The starting design is an 81-residue helical minibinder that has no settled place on its target, a Holliday junction resolvase: the prediction cannot say with confidence how the two fit together.

Target sequence: MIQFTVYGEPVAQGRPKFSTAGGFVKAYDPAKSRDYKDYVRLAAAEHAPKSLLEGPVGMMLTVYRSIPKSFSKKKAAAAEAGEIRPTTKPDVDNYLKGVKDALKGVIWKDDSQVVEVFTQKKYSGRPRIEVKIKELS

Starting binder: MSEEELEESELELEERNSKLKAKYLGKMNKVSFKIQKYFNRKSVRKLHSLMERAMEYADQNNFDGMEEVIKEAKEELKRLQ

The two are predicted to dock like this:
């Protein structure tokens, strides 16, 4: 079992996205996504196996997003307790994609080895990701 | 002192601790997000050590300890800039 935490505001994998609705253009910042993946790689390297995993693996990823400052005290407490969950972008799949990409060549050889996944996003006053990886038979 | 007065006193302390914890975690998170921009292997280890200490102090309601860790994190940020 490989298990580690990466502290800081989680950043999802994404591509530039343009919208002409409402007259705005907001491009996703690829440098921010790249920098976060490099950070994940450095943190994961402390837990890397002696040789890359080559068989099937199961992965758990829990994303803890910071609680918005606009939340009332009551709403923030409910968010911390898991009673309110993030339903805004980024999507949970994009967080997973970014972390999987970061772990290629550090933990496992190829993303195709990941045959089981459990991923969730939550709020926390302790923004981070928690990653668990187990080798499957 | 009545049981109701003791419960009210305990609720007030818990509320105060919750507010202080949120305040100090917020400060720590802000500094840590800035540090994330300057990473190499040494700075990643130091940040994670600081974050683990901050989380332990928060769990203990040790706000003097949290203040010290935040100071150390600000010094690390300054060193990286």
């Amino acid at each position: 079992m490989i298990q580690f935490t990466v502290y800081g505001e989680p950043v999802a994998q994404g591509r530039p996205k343009f919208s002409t609705a409402g007259g705005f253009v907001k491009a996703y910042d690829p440098a921010k996504s790249r920098d976060y993946k490099d950070y994940v790689r450095l943190a994961a390297a402390e837990h890397a196996p002696k040789s890359l995993l080559e068989g099937p693996v199961g992965m758990m990823l829990t994303v803890y997003r910071s609680i918005p400052k606009s939340f009332s005290k009551k709403k923030a407490a409910a968010a911390e307790a898991g009673e309110i969950r993030p339903t805004t972008k980024p999507d949970v799949d994009n967080y997973l994609k970014g972390v999987k990409d970061a772990l290629k060549g550090v933990i496992w050889k190829d993303d195709s080895q990941v045959v089981e996944v459990f991923t969730q996003k939550k709020y926390s006053g302790r923004p981070r990701i928690e990653v668990k990886i187990k080798e499957l038979s | 002192m009545s049981e109701e007065e003791l419960e009210e006193s305990e609720l007030e302390l818990e509320e105060r601790n919750s507010k202080l914890k949120a305040k100090y975690l917020g400060k720590m998170n802000k500094v840590s997000f800035k540090i994330q921009k300057y990473f190499n292997r040494k700075s990643v280890r130091k940040l994670h050590s600081l974050m683990e200490r901050a989380m332990e102090y928060a769990d203990q309601n040790n706000f003097d300890g949290m203040e010290e860790v935040i100071k150390e994190a600000k010094e690390e940020l300054k060193r990286l800039q």

Every structure and outcome here is computed, and none has been tested in the lab. Each round makes an edit to the parent sequence, meaning the best design so far, and compares the two. Edited positions always belong to the binder.

Round 1 tries R41→Y, which ranks worse. The edit trades a positive charge in a binder loop for an aromatic ring. Neither version docks reliably, so there are no contacts to explain the drop.

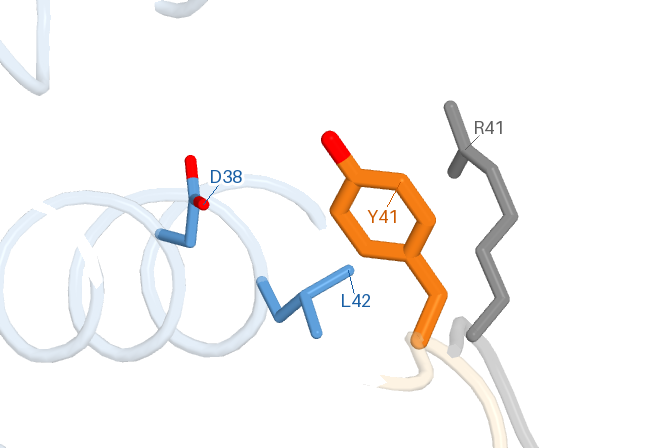
R41→Y, with the old binder overlaid on the new pose, the old side chain in gray, the new one in orange, and target D38 and L42 in blue. Dashes in these pictures mark polar contacts in a single prediction; the text counts only contacts that most of the models share.

In round 2, F39→Y comes out behind. This adds just a hydroxyl to a ring in the binder's loop, and the binder's placement stays too uncertain to show why that matters.

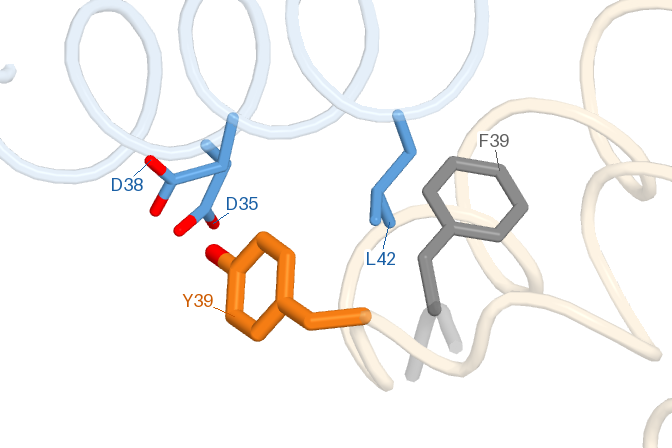
F39→Y near target D35, D38 and L42, with the old binder overlaid on the new pose.

M55→E, in round 3, also ranks worse. A hydrophobic side chain on the binder's second helix becomes an acid, and the design still finds no definite position.

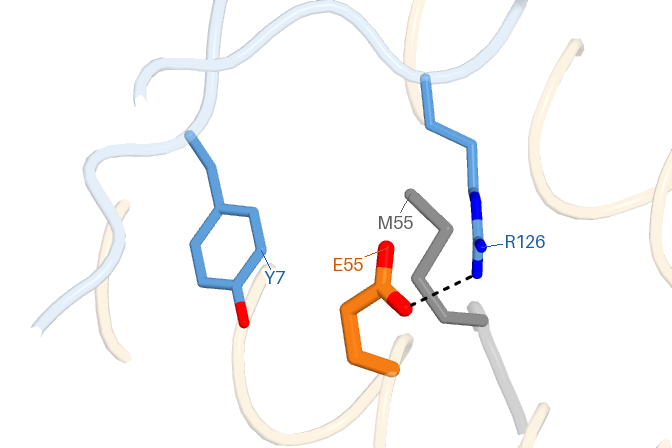
M55→E beside target Y7 and R126.

Round 4 makes F39→L, which ranks better and becomes the parent sequence. The binder now has a credible pose, with L39 resting against Y39 on a target helix. Leucine keeps the hydrophobic character of phenylalanine, and its shape may suit this spot better than either ring.

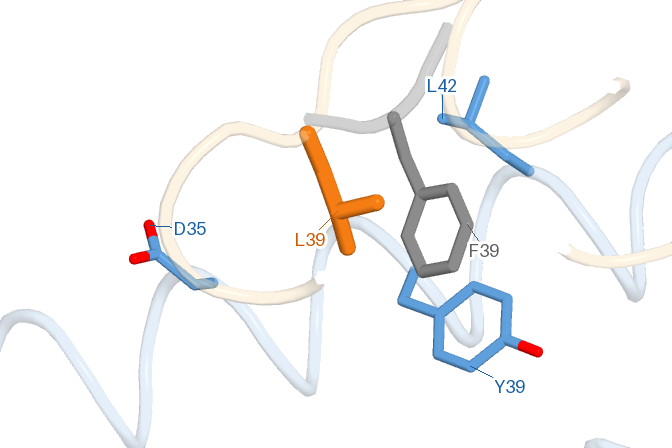
F39→L with target D35, Y39 and L42.

With M55→Q, round 5 falls behind in the prediction. In the parent sequence, methionine lies against target Y7 and R126, whereas glutamine leaves the pose uncertain again. Glutamine and glutamate both roughly match methionine in length, so their polar ends are the likely problem.

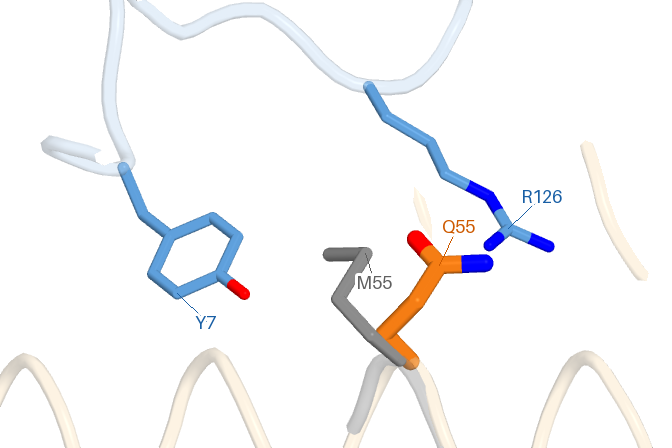
M55→Q near target Y7 and R126, with the variant overlaid on the earlier pose.

Round 6 tries S18→Y, which comes out far ahead and is carried forward. Serine, on the first helix, had no lasting contact, while tyrosine reaches target A76. The binder shifts as well: its E14 packs against target K73 and forms a salt bridge with it, its A22 meets target K69, and its N29 leaves target P127. The gain may reflect this whole rearrangement as much as the ring's own contact.

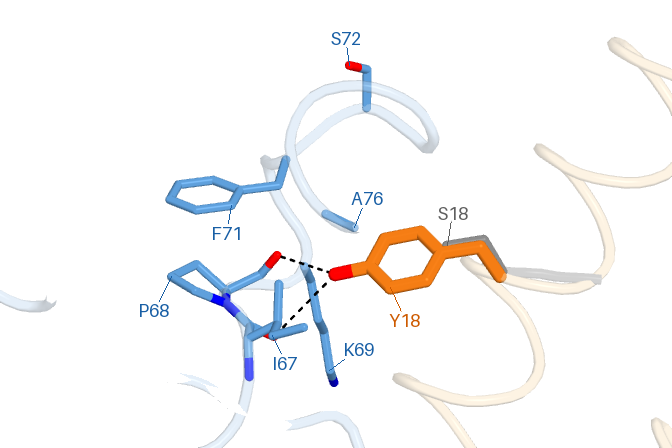
S18→Y near target P68, K69, F71, S72 and A76, with the old binder overlaid on the new pose.

In round 7, L47→K ranks far worse. Leucine sat against target Y39, and with lysine the binder can no longer be placed reliably. Burying a charge against that ring is probably costly.

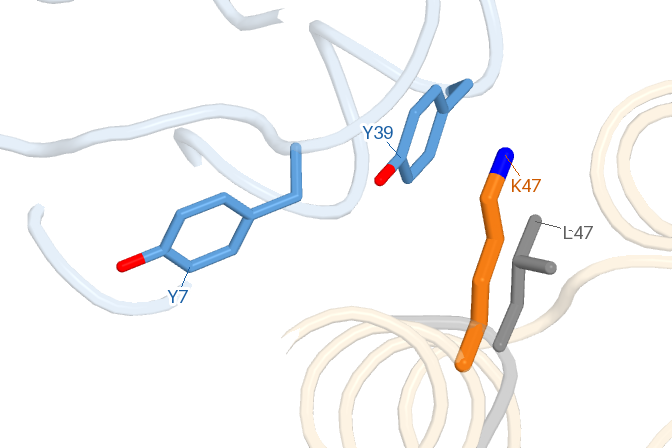
L47→K with target Y7 and Y39.

E15→A leaves round 8 about level, so the parent sequence stays. Both side chains only graze target K73, suggesting that position 15 contributes little. Nearby, binder L11 gains a backbone hydrogen bond to that lysine, while binder E14 stops packing against it.

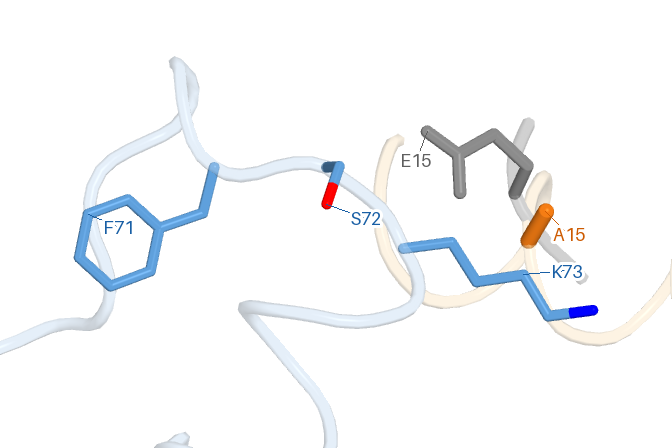
E15→A beside target F71, S72 and K73.

Round 9 makes L39→V and comes out far behind. Leucine by now touches both Y39 and L42 on the target, but valine keeps only L42, and binder A22 loses target K69. Valine is one carbon shorter and apparently cannot span the patch, so being hydrophobic seems not to be enough.

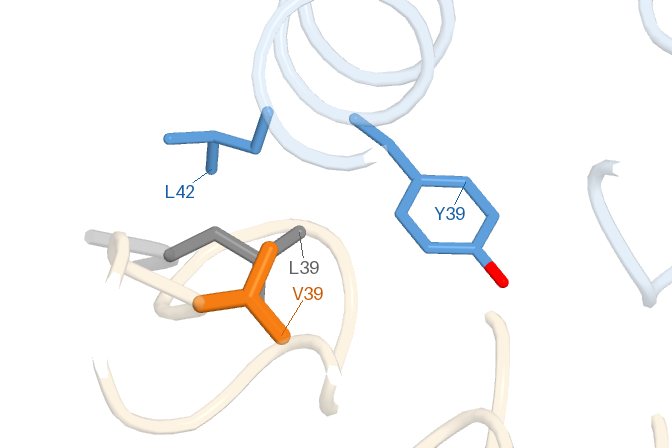
L39→V with target Y39 and L42.

In round 10, E52→L ranks worse. Either residue packs against target Y7, so the contacts offer no clear cause. One possibility is that this spot prefers a side chain with a polar tip.

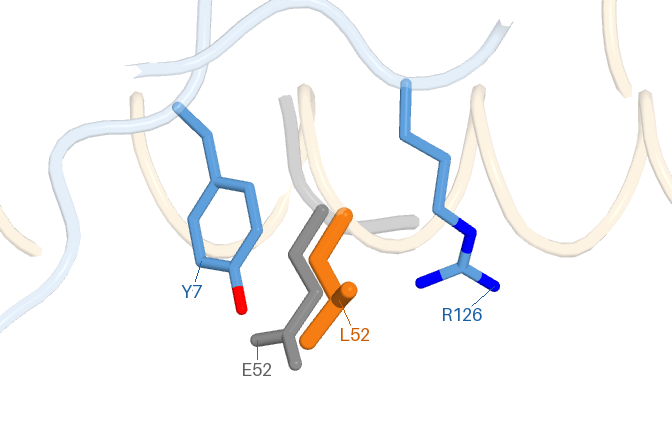
E52→L near target Y7 and R126.

L47→M puts round 11 behind the parent sequence. Methionine fails to hold leucine's contact with target Y39, and binder M55 loses target P127. Binder K37 gains packing with target D35, and binder E52 a hydrogen bond to target Y7, but these do not make up the difference. Together with the lysine result, this suggests that position 47 needs leucine's branched shape as well as its hydrophobicity.

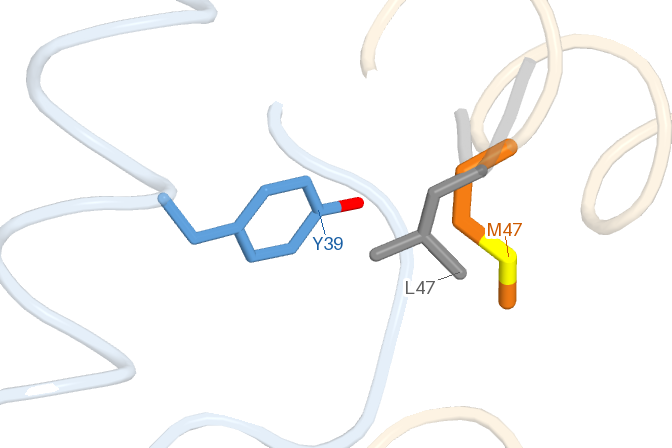
L47→M beside target Y39.

Round 12 tries N29→R, which ranks far worse. Arginine might seem a natural partner for target E9, yet it only packs there, as asparagine did, without forming a salt bridge. Binder A22 loses target K69, though that hardly explains so large a drop.

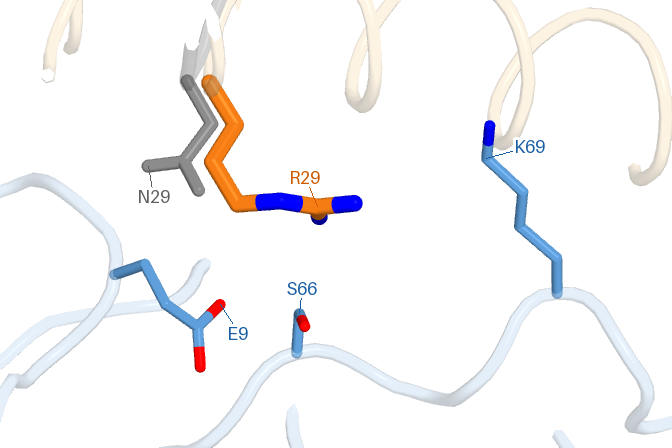
N29→R with target E9, S66 and K69.

In round 13, M55→Y comes out ahead and joins the parent sequence. Tyrosine keeps methionine's packing against target Y7, R126 and P127, and adds hydrogen bonds to the backbone of target G8 and P127. Unlike glutamate or glutamine, it carries its polar group on a broad ring, which probably lets it both pack and bond. That appears to outweigh the contacts lost between binder A22 and target K69, and between binder H48 and target V6.

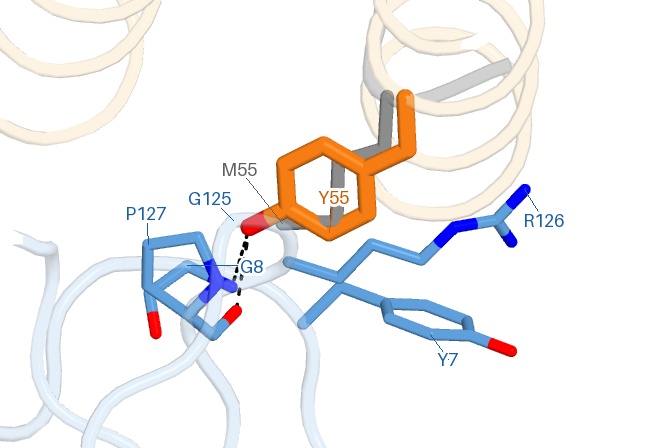
M55→Y among target Y7, G8, G125, R126 and P127.

Y18→D ranks worse in round 14. Tyrosine was hydrogen bonding to the backbone of target F71 and lying against K73 and A76, while aspartate holds on to nothing. The binder moves, gaining contacts with target G125, P127 and Y7, but its E14 loses the salt bridge to target K73 and its F33 leaves target V11 and K32. The ring seems to help set the overall pose.

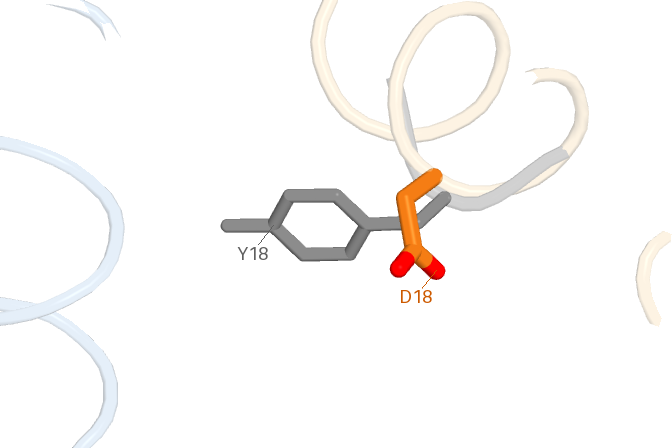
Y18→D, with the old binder overlaid on the new pose.

Round 15 makes H48→Q, which ranks better and is kept. Like histidine, glutamine packs against target Y39 and hydrogen bonds to it. It gives up packing against target Y7 but bonds to the backbone of T5 and Y7, plausibly because a flexible amide offers both a donor and an acceptor to that strand. Binder L39 and V44 also pick up contacts with target L42 and A43, respectively.

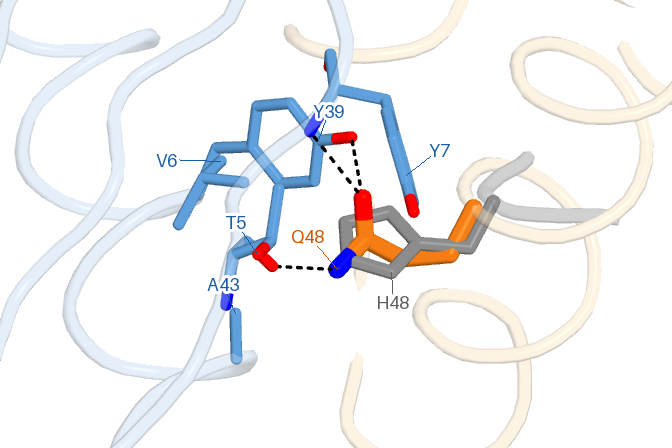
H48→Q with target T5, V6, Y7, Y39 and A43.

With F33→S, round 16 lands far behind. Phenylalanine covered target E9, V11 and K32, and the small, polar serine keeps none of these contacts. Binder E14 also loses target K73, with binder E15 taking over the salt bridge, and binder Y18 loses its bond to target F71. The ring probably steadies much of the first helix against the target.

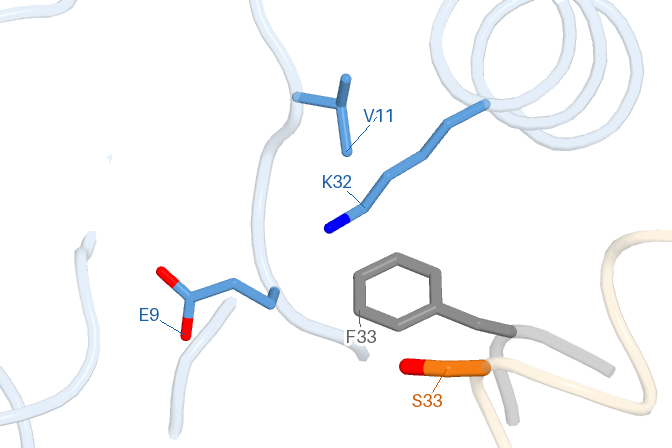
F33→S beside target E9, V11 and K32.

In round 17, K37→E ranks about the same and is not kept. Lysine only brushed target D35, and glutamate puts a like charge close to it. Any repulsion seems to matter little, perhaps because water screens it.

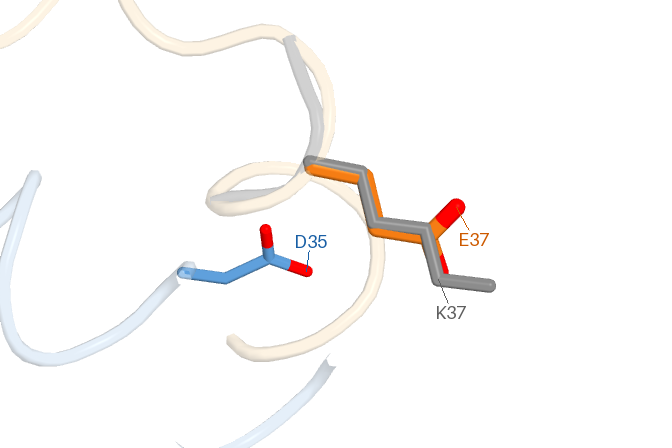
K37→E near target D35.

M51→Y comes out roughly even in round 18, leaving the parent sequence unchanged. Tyrosine retains the contact with target Y7 and adds G8. Elsewhere, binder Y18 moves its hydrogen bond from target F71 to P68 and leaves S72, binder A22 regains target K69, and binder R45 stops packing against target E46. The gains and losses appear to cancel.

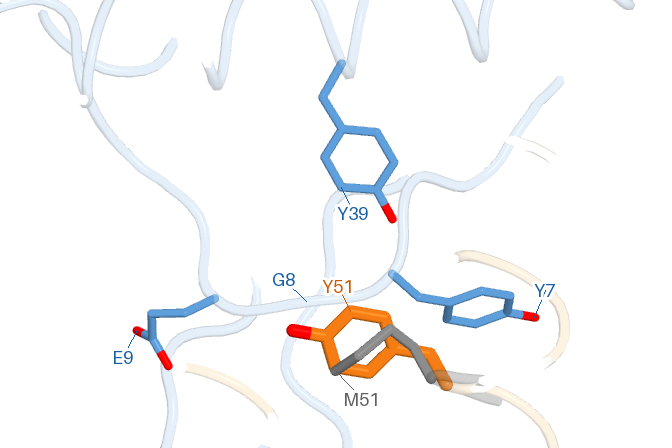
M51→Y with target Y7, G8, E9 and Y39.

Round 19 tries Y18→I, which ranks far worse. Isoleucine still touches target K73 but loses S72, A76 and the backbone bond to F71, and binder L39 slips off target L42. Like serine and aspartate, it lacks tyrosine's combination of reach, flat surface and a distant hydroxyl, which is likely what this site rewards.

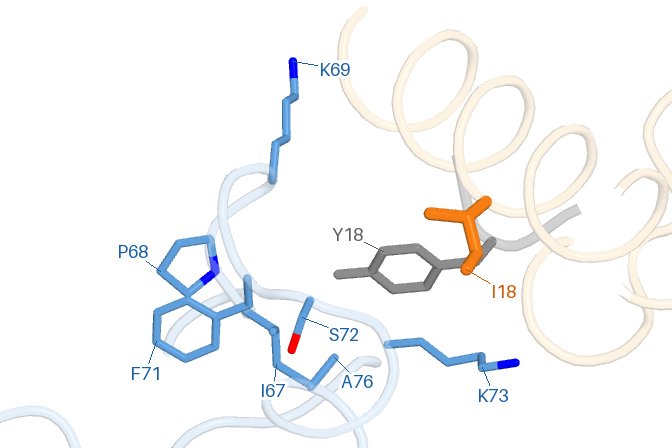
Y18→I near target P68, F71, S72, K73 and A76.

The best design overall is the one from round 15, carrying S18→Y/F39→L/H48→Q/M55→Y. It ranks far better than the start, and its interface is predicted with confidence.

Best sequence: MSEEELEESELELEERNYKLKAKYLGKMNKVSFKIQKYLNRKSVRKLQSLMERAYEYADQNNFDGMEEVIKEAKEELKRLQ

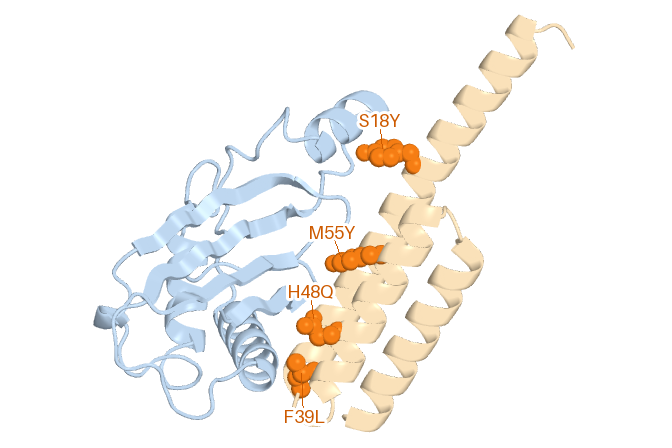
The whole final complex, with the target in pale blue, the binder in pale orange, and side chains that differ from the start as orange spheres.

The predictions favor a binder that surrounds target Y39 with well-fitted side chains. Leucine is the best residue tried at both binder positions 39 and 47, with Q36 and V44 packing alongside. Glutamine at 48 links that same target tyrosine to the strand backbone at T5 and Y7.

Around this center, they favor aromatic rings: tyrosines at binder positions 18 and 55, each packing while hydrogen bonding to target loop backbone, and phenylalanine at 33, over target V11. Binder M51 and E52 cover target Y7, with E52 also hydrogen bonding to it. Modelled salt bridges join binder E14, R45 and D59 to target K73, E46 and R126, respectively, though no edit tests those positions directly.

Binder positions 15, 37 and 51 each tolerate the one replacement tried. The changes to avoid, by these predictions, are removing the rings at 18 or 33, putting valine or an aromatic at 39, and placing lysine or methionine at 47. Glutamate or glutamine at 55, leucine at 52 and arginine at 29 are also disfavored.